# Reading a nanobody interface on a bacterial metal-pump domain

## The surface under the binder

Let's begin with the surface the binder covers. The target is a heavy-metal cation transporting ATPase from Bacillaceae, and the chain used here may be only one domain of it. The patch has two parts: a helix carrying Glu14, Val17, Gln18, Leu20, Glu21, Leu24 and Met25, and a strand running from Ala33 to Asp36, with Ile37 and Glu38 just beyond. It is greasy in the middle and acidic around the rim.

Target sequence: MKEMTIFIKEATSEQPVQTLETILMKMDGIERALVDIEDGEVKITYNENQLSQEQIFLRIKQSGMHPSDGGQ

The binder is a nanobody, a single antibody domain, and both chains are numbered sequentially from their first residue.

Starting binder sequence: QVQLVESGGGLVQPGGSLRLSCAASGIDFIIEAMGWYRQAPGKQRELVARSASSGSIEYADSVKGRFTISRDNDKSTVYLQMNSLKPEDTAVYYCNIEWRLPGLGITRKSWGQGTQVTVSS

Here is the predicted structure of the unmutated complex.
């Protein structure tokens, strides 16, 4: 299991957070996620043998959200 | 959406006591944990105490034996009893709740507005 931290500027309001929750719940290999709705920080615990960080990042982008990995 | 209402902060002398409380309200939420963090000027927000719905309790080393977290589950309220207060405890104290919607497995963190605690002679 590995953990990644990303920031999603949209993940501070109800509908984008529900979209994100739905996306992550459907991905095999996601163990858990914690969304901080104050600043859009998302910590994702995943099985690195089933999913890569890049696959998770891409899937979130495909939903129309804007993830970043540096907290910029 | 969950709303948090904090109270109990203030100014006290070293050796004094304060009791913080934080009530969570909202529709159809499931609480995973409630707790307290603090942030002093120029520092990062740090965990003070966390009470998980599993029964697990965590304290920062700097407050063990002086602070006690407790919950009233019927009122969705968390308390922090702070005894033997020191100037180093001066900070804005934030209530924190970890929660999820029924049917969703991903946890959200929400924060209170913060309450100032000042320990000074």
């Amino acid at each position: 299991m590995k953990e990644m931290t990303i920031f999603i500027k949209e993940a501070t309001s109800e509908q984008p957070v529900q979209t994100l929750e739905t996306i992550l719940m459907k991905m095999d290999g996601i163990e858990r996620a914690l969304v901080d709705i104050e600043d859009g920080e998302v910590k994702i615990t995943y099985n690195e043998n089933q999913l890569s960080q890049e696959q998770i990042f891409l899937r979130i982008k495909q939903s129309g959200m804007h993830p970043s990995d540096g907290g910029q | 959406q969950v709303q948090l209402v904090e109270s109990g902060g203030g100014l006290v002398q070293p050796g004094g006591s304060l009791r913080l409380s934080c009530a969570a309200s909202g529709i159809d939420f499931i609480i995973e944990a409630m707790g307290w963090y603090r942030q002093a000027p120029g520092k990062q927000r740090e965990l003070v105490a966390r009470s998980a719905s599993s029964g697990s309790i965590e304290y920062a080393d700097s407050v063990k034996g002086r602070f006690t977290i407790s919950r009233d589950n019927d009122k969705s309220t968390v308390y922090l009893q702070m005894n033997s207060l020191k100037p180093e405890d001066t900070a804005v104290y934030y209530c924190n709740i970890e929660w999820r919607l029924p049917g969703l497995g991903i946890t959200r963190k929400s924060w209170g507005q913060g309450t100032q605690v000042t320990v000074s002679s």

Every pose and every verdict on binding in this talk was computed from predicted structures; nothing was measured in a laboratory.

In the starting model, the binder's third loop, CDR3, lay along the target's strand. The backbones of binder residues Thr107 and Lys109 hydrogen-bonded with the backbones of Ala33, Val35 and Ile37. Between them, the binder's Arg108 formed salt bridges with the target's Glu14 and Glu21. Leu101, Leu104 and Ile106 covered the helix side. From the framework, Arg45 paired with the target's Glu38, and Trp111 hydrogen-bonded to Asp36.

Each candidate below was built on the best design so far, which I'll call the parent sequence.

## Along the target's strand: binder positions 107 to 109

Entry for Thr107→Pro/Arg108→Lys: relative to the parent sequence, predicted binding deteriorated. Thr107 had paired with the strand through its backbone and rested on the target's Leu34, while Arg108 held Glu14 and Glu21. The new model gave no reliable placement for either replacement. Proline's ring makes it a poor partner in a pairing strand, which may be the cause, though the lysine arrived with it. The parent stayed as it was.

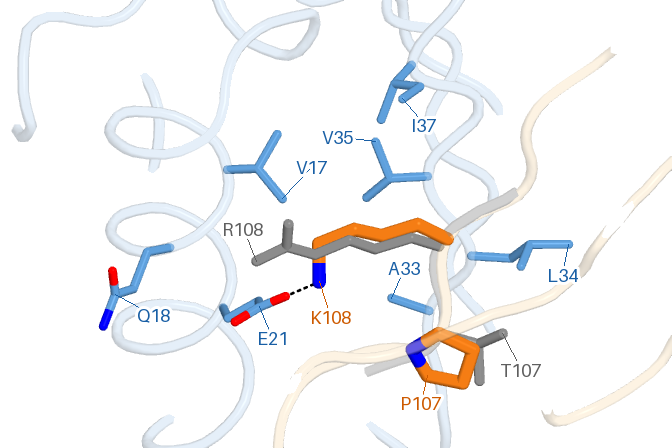
Close-up of Thr107→Pro/Arg108→Lys, old side chains gray and new ones orange, with the target's Val17, Gln18, Glu21, Ala33, Leu34, Val35 and Ile37 in blue. In every panel, a dashed line is a polar contact in that particular model; some don't hold up in repeat predictions, and the text doesn't count them.

Introducing Thr107→Ile/Lys109→Glu gave a predicted decline in binding. Lys109 had lain over the target's Leu34 and Asp36 while its backbone paired with Val35 and Ile37. No dependable pose came back, so the new contacts are unknown. Glutamate would have set a negative charge near the negative Asp36, a likely handicap. The pair was tested together, so isoleucine's share is unclear. The parent was kept.

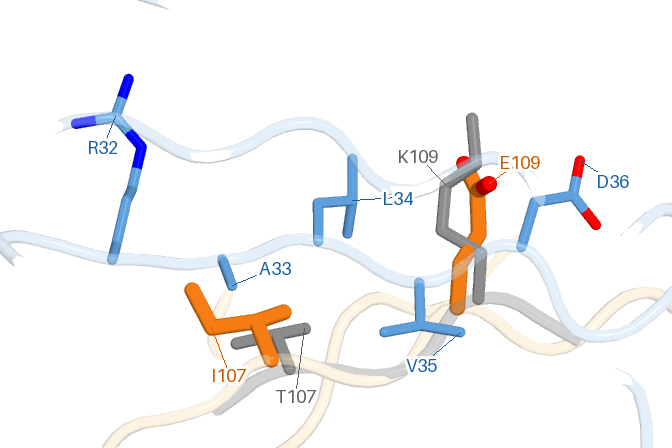
Close-up of Thr107→Ile/Lys109→Glu, with the target's Arg32, Ala33, Leu34, Val35 and Asp36.

We evaluated Thr107→Phe/Arg108→Gln next, and this binder was predicted to bind more weakly than the parent sequence. Arg108 had also touched the target's Val17 and Ile37, beyond its salt bridges. Glutamine offers neither a charge for the glutamates nor a greasy face for those neighbors, which may have hurt. The pose was too uncertain to show what either new residue did, and the parent went forward unchanged.

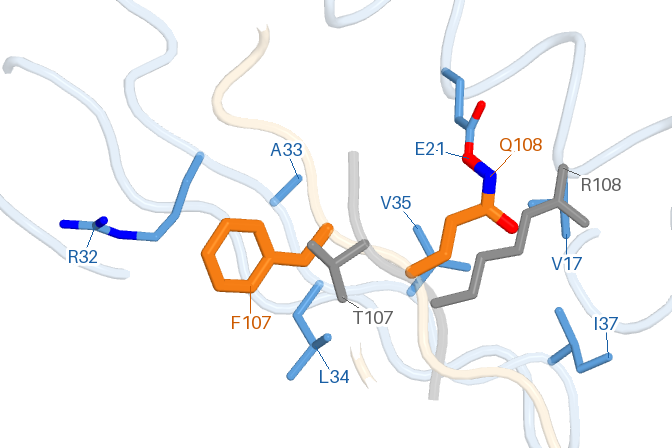
Close-up of Thr107→Phe/Arg108→Gln, with the target's Val17, Glu21, Arg32, Ala33, Leu34, Val35 and Ile37.

When Leu104→Phe/Arg108→Phe was applied, contact with the target was predicted to weaken. Leu104 had rested on the target's Glu21 and Met25, next to the ground Arg108 covered. Again, the model could not settle on a pose. Two bulky aromatic rings may have been too much for this stretch, but the substitutions can't be separated. The parent held its place.

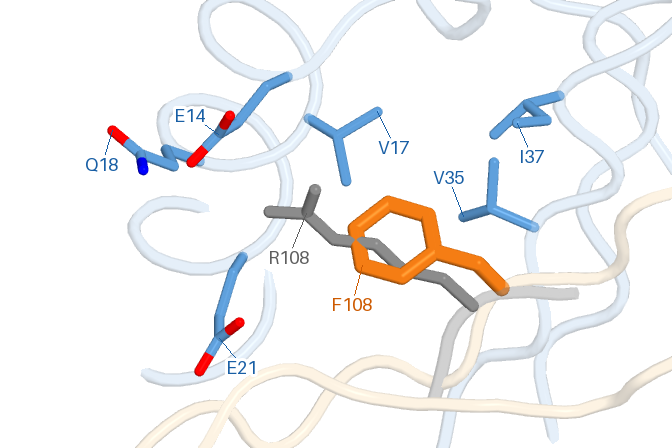
Close-up of Arg108→Phe, with the target's Glu14, Val17, Glu21, Gln18, Val35 and Ile37.

Entry for Thr107→Ile/Arg108→Val: relative to the parent sequence, predicted binding improved. Ile107 kept the backbone pairing with the target's Ala33 and Val35 and still covered Leu34. Val108 gave up the salt bridges and the contact with Val17, yet stayed against Ile37, and the binder's Ile106 picked up Leu20. Compact, greasy side chains probably suited this stretch of strand. The gain belongs to the pair, but Ile107, seen earlier beside Glu109, was evidently no bar to a better prediction. This candidate became the parent sequence.

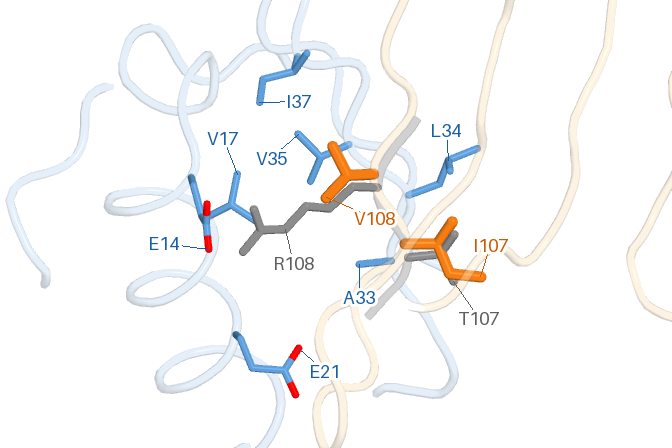
Close-up of Thr107→Ile/Arg108→Val, with the target's Glu14, Val17, Glu21, Ala33, Leu34, Val35 and Ile37.

With Ile107→Tyr/Lys109→His introduced, the prediction was a large decline in binding. Ile107 had covered the target's Leu34, and Lys109 had reached over Leu34 to Asp36. Where the new side chains went could not be said with confidence. Histidine is mostly uncharged at neutral pH, so it may have answered Asp36 less well than lysine did. Tyrosine's part remains open. The parent was not replaced.

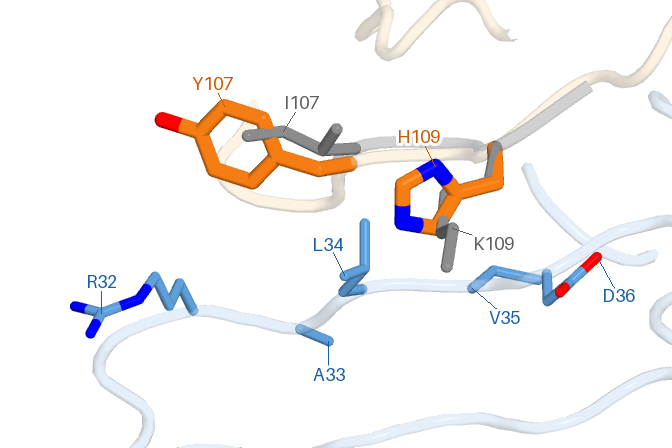
Close-up of Ile107→Tyr/Lys109→His, with the target's Arg32, Ala33, Leu34, Val35 and Asp36.

We evaluated Gly105→Lys/Lys109→Glu, and this binder was predicted to bind more weakly than the parent sequence. Here the contacts could be read. Lys105 kept the backbone hydrogen bond to the target's Glu21 and added contact with Met25. Glu109 stayed on Leu34 and paired with Val35, but lost its backbone bonding with Ile37. The salt bridge from the binder's Arg45 to Glu38 also vanished. Glu109 now sat close to Asp36, and repulsion between like charges is the likeliest culprit. The parent remained.

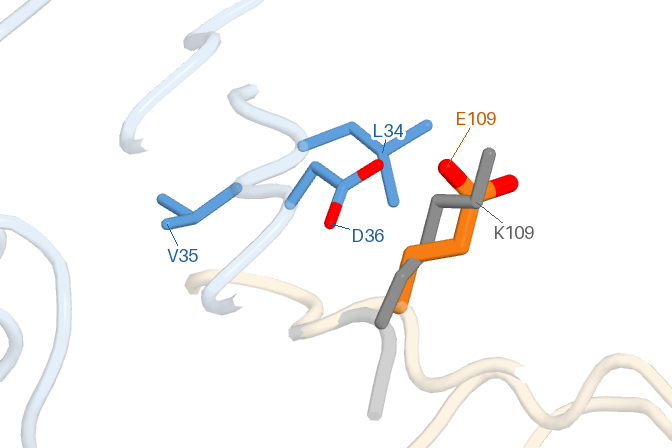
Close-up of Lys109→Glu, with the target's Leu34, Val35 and Asp36.

When Ile107→Val/Lys109→His was applied, contact with the target was predicted to weaken greatly. Valine is a modest trim of isoleucine at a position that covers the target's Leu34, whereas histidine replaced the lysine beside Asp36. No trustworthy pose emerged. Loss of lysine's steady positive charge is a reasonable suspicion, though the pairing stops short of proving it. The parent carried on.

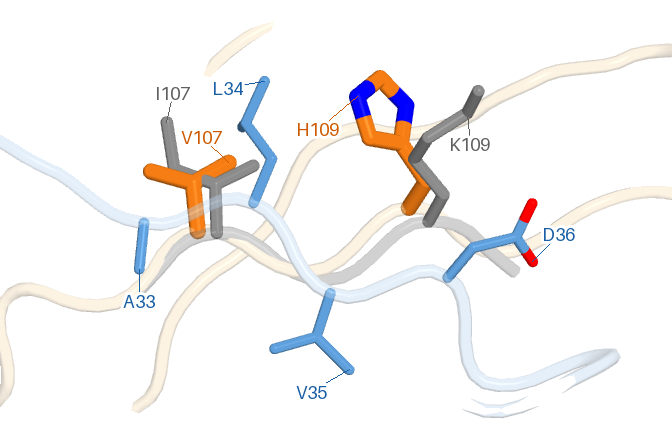
Close-up of Ile107→Val/Lys109→His, with the target's Ala33, Leu34, Val35 and Asp36.

## Turning toward the helix: binder positions 104 to 106

Entry for Gly105→Pro/Ile106→Met: relative to the parent sequence, predicted binding deteriorated. Met106 held on to everything Ile106 had touched: the target's Leu20, Glu21, Ala33 and Val35, plus a backbone hydrogen bond to Glu21. Pro105 gained contact with Met25 but lost glycine's own backbone hydrogen bond to Glu21. Proline's constrained backbone probably explains that lost bond, and perhaps the result. The parent was retained.

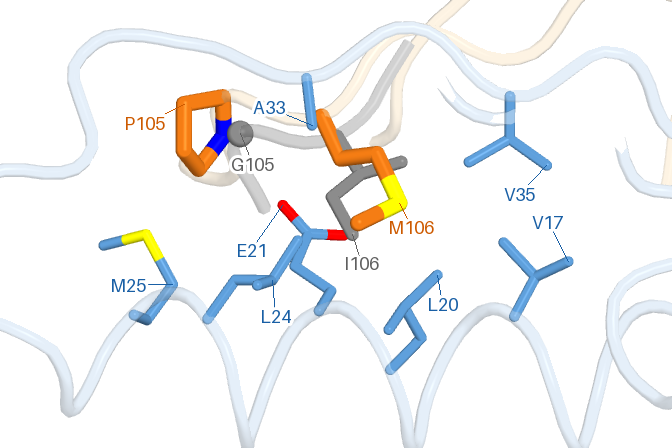
Close-up of Gly105→Pro/Ile106→Met, with the target's Val17, Leu20, Glu21, Leu24, Met25, Ala33 and Val35.

Introducing Leu104→Met/Gly105→Asp gave a predicted improvement in binding. Leu104 had touched only Glu21 in the parent; Met104 spread over the target's Val17, Gln18 and Glu21. Asp105 preserved the backbone hydrogen bond to Glu21 and gained contact with Met25, although its negative charge sat close to that same glutamate. Methionine's longer, flexible chain may have supplied the wider coverage, but the two were never tested apart. This candidate became the parent sequence.

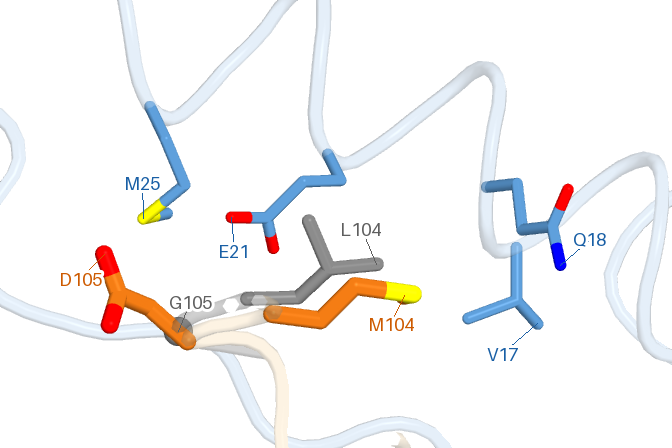
Close-up of Leu104→Met/Gly105→Asp, with the target's Val17, Gln18, Glu21 and Met25.

## Helix and strand together

We evaluated Asp105→Tyr/Lys109→Ala, and this binder was predicted to bind far more weakly than the parent sequence. Tyr105 made plenty of new contacts: it covered the target's Glu21, Ile30 and Arg32, and its side chain hydrogen-bonded to the backbone of Ile30, Glu31 and Arg32. Ala109 kept the backbone pairing with Val35 and Ile37 but no longer covered Leu34 or Asp36. The binder's Leu101 also let go of Gln18. Alanine is short and uncharged, so it could not replace lysine's reach, a loss that may have outweighed the tyrosine's gains. The parent stood.

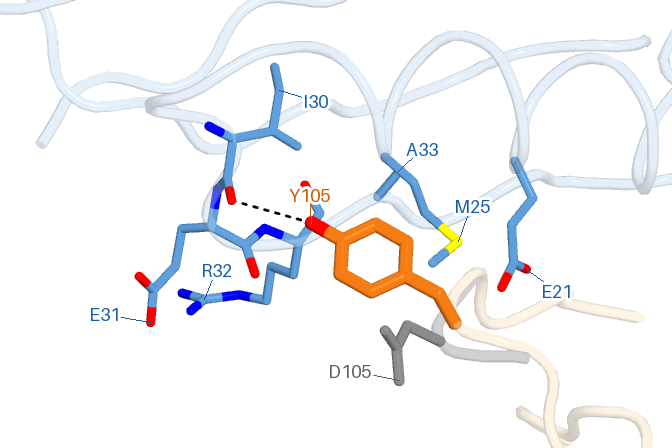
Close-up of Asp105→Tyr, with the target's Glu21, Met25, Ile30, Glu31, Arg32 and Ala33.

When Ile107→Phe/Lys109→Leu was applied, contact with the target was predicted to weaken greatly. You wouldn't guess it from the contacts. Phe107 kept its backbone pairing, stayed on the target's Leu34 and added Arg32; Leu109 touched the same residues as lysine had. What the contacts miss may be charge, since leucine has none to offer Asp36. The parent was unchanged.

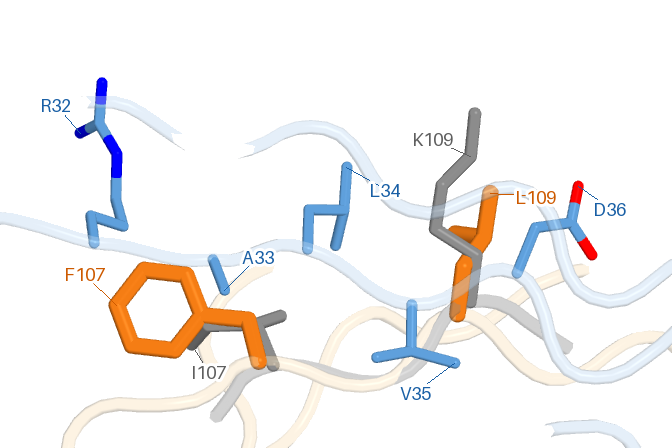
Close-up of Ile107→Phe/Lys109→Leu, with the target's Arg32, Ala33, Leu34, Val35 and Asp36.

Entry for Met104→Phe/Ile106→Leu: relative to the parent sequence, predicted binding deteriorated badly. Met104 had covered the target's Val17, Gln18 and Glu21, while Ile106 sat among Leu20, Glu21, Met25 and Ala33. Both replacements were still greasy, yet the pose could not be trusted. Shape may matter here as much as greasiness, with phenylalanine's rigid ring a poor stand-in for methionine. The parent was kept.

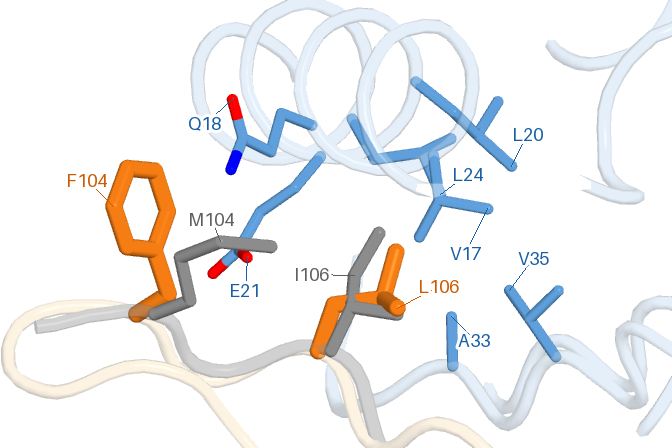
Close-up of Met104→Phe/Ile106→Leu, with the target's Val17, Gln18, Leu20, Glu21, Leu24, Ala33 and Val35.

Introducing Ile106→Arg/Ile107→Arg gave a large predicted decline in binding. These neighbors had covered different faces of the target: Ile106 the greasy ground around Leu20, Met25 and Ala33, and Ile107 the strand's Leu34. The model lost any clear pose. Charged arginines are costly to bury against greasy residues, and nearby Glu21 evidently did not make up for that. The parent stayed in place.

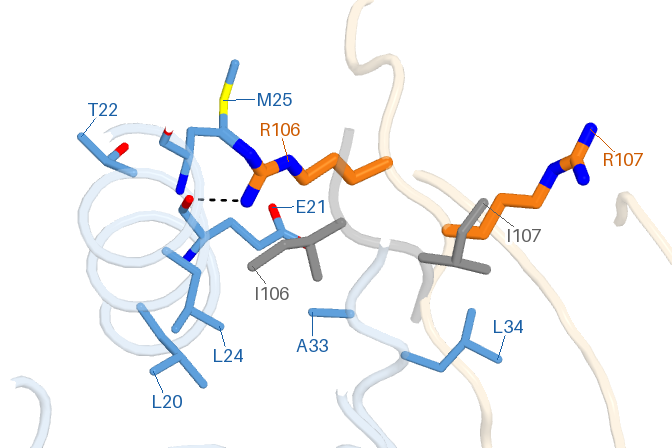
Close-up of Ile106→Arg/Ile107→Arg, with the target's Leu20, Glu21, Thr22, Leu24, Met25, Ala33 and Leu34.

## Around the target's Glu14

We evaluated Trp99→Tyr/Asp105→Gln, and this binder was predicted to bind far more strongly than the parent sequence. Trp99 had made no lasting contact with the target; Tyr99 hydrogen-bonded to Glu14 and lay against it. Gln105 kept Asp105's backbone hydrogen bond to Glu21 and its contact with Met25. Nearby, the side chain of the binder's Gln1 hydrogen-bonded to the backbone of Glu14, Ile106 reached Val17, and Ser110 met Ile37. Removing aspartate's negative charge from beside Glu21 probably helped, but Tyr99 may have contributed as much. This candidate became the parent sequence.

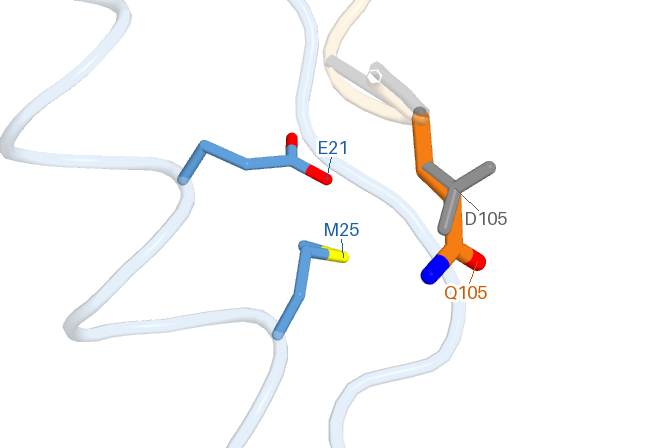
Close-up of Asp105→Gln, with the target's Glu21 and Met25.

When Leu101→Ser/Lys109→Ile was applied, contact with the target was predicted to weaken greatly. Leu101 had covered the target's Glu14 and Gln18; Ser101 made no steady contact. The hydrogen bonds from the binder's Gln1 and Tyr99 to Glu14 went too. Ile109 kept lysine's listed contacts, though not its charge. Serine is probably too small to fill leucine's place, but either substitution could have done the damage. The parent was retained.

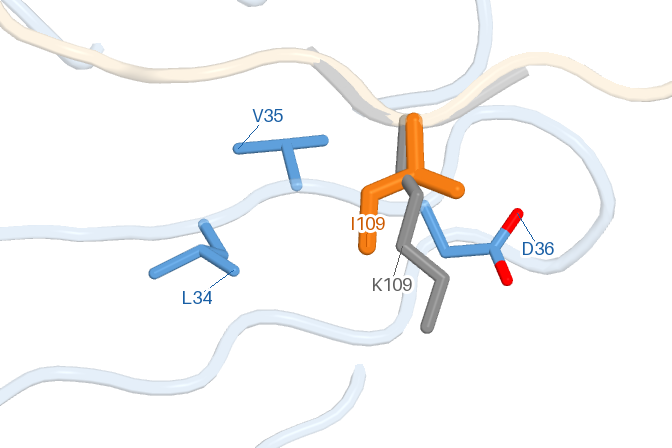
Close-up of Lys109→Ile, with the target's Leu34, Val35 and Asp36.

Entry for Ile107→Met/Lys109→Tyr: relative to the parent sequence, predicted binding deteriorated badly. Both new residues kept the backbone pairing and the coverage of the target's Leu34, and Tyr109 still lay on Asp36. The recorded losses were elsewhere: Gln1's hydrogen bond to Glu14, and Ile106's contact with Val35. Those seem too little to account for so large a drop. Lysine's missing charge beside Asp36 may be part of it. The parent held.

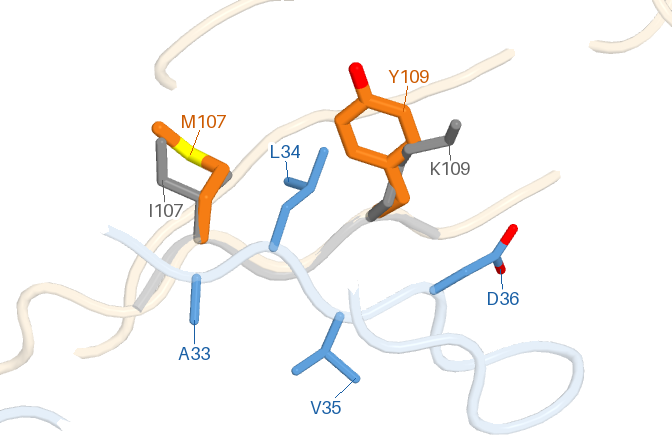
Close-up of Ile107→Met/Lys109→Tyr, with the target's Ala33, Leu34, Val35 and Asp36.

Introducing Tyr99→Leu/Ile107→Leu gave a large predicted decline in binding. Leu107 preserved the strand pairing and the contact with the target's Leu34. Leu99 touched nothing steadily, Gln1 let go of Glu14, and the binder's Met104 drew away from Val17. Leucine has no polar group with which to hydrogen-bond to Glu14, a plausible reason, though Leu107 can't be cleared of blame. The parent was not displaced.

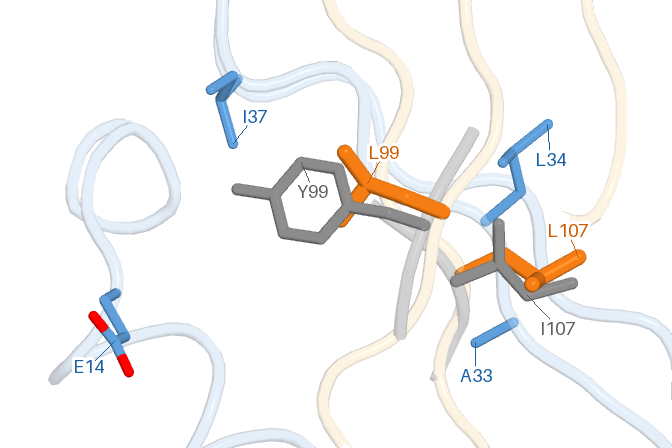
Close-up of Tyr99→Leu/Ile107→Leu, with the target's Glu14, Ala33, Leu34 and Ile37.

## What this target wants from a binder

The overall best was therefore the candidate that introduced Tyr99 and Gln105. It differed from the starting design by Trp99→Tyr, Leu104→Met, Gly105→Gln, Thr107→Ile and Arg108→Val, and was predicted to bind far more strongly.

Final binder sequence: QVQLVESGGGLVQPGGSLRLSCAASGIDFIIEAMGWYRQAPGKQRELVARSASSGSIEYADSVKGRFTISRDNDKSTVYLQMNSLKPEDTAVYYCNIEYRLPGMQIIVKSWGQGTQVTVSS

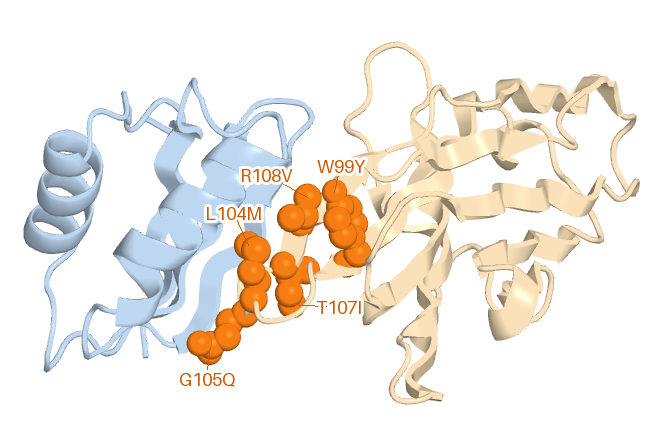
The whole final complex, target pale blue and binder pale orange, with the side chains that differ from the start as orange spheres.

What do the predictions favor? Along the target's strand, they favored a CDR3 stretch that pairs through its backbone and presents compact, greasy side chains: isoleucine at 107 over Leu34, and valine at 108 against Ile37. Position 109 favored lysine, whose positive charge suits Asp36. Acidic, greasy, aromatic and small replacements there all did worse, though each came with a partner.

Toward the helix, they favored methionine at 104 and isoleucine at 106, spread over Val17, Leu20, Glu21 and Met25. At 105, what seemed to count was a backbone hydrogen bond to Glu21 and a side chain that reaches Met25 without adding negative charge; glutamine did both. Near Glu14, tyrosine at 99 and leucine at 101 looked worth keeping, with Gln1 in support. Arg45 and Trp111, which meet Glu38 and Asp36, were never varied, so their value is presumed from their contacts.

The predictions advise against proline where the backbone must pair, arginine in the greasy center, phenylalanine at 104, and acidic side chains beside Asp36. Near Glu21 the case against acid is softer, since Asp105 was once part of an improvement. Because substitutions always came in pairs, these are leanings, and testing them singly would be the natural next step.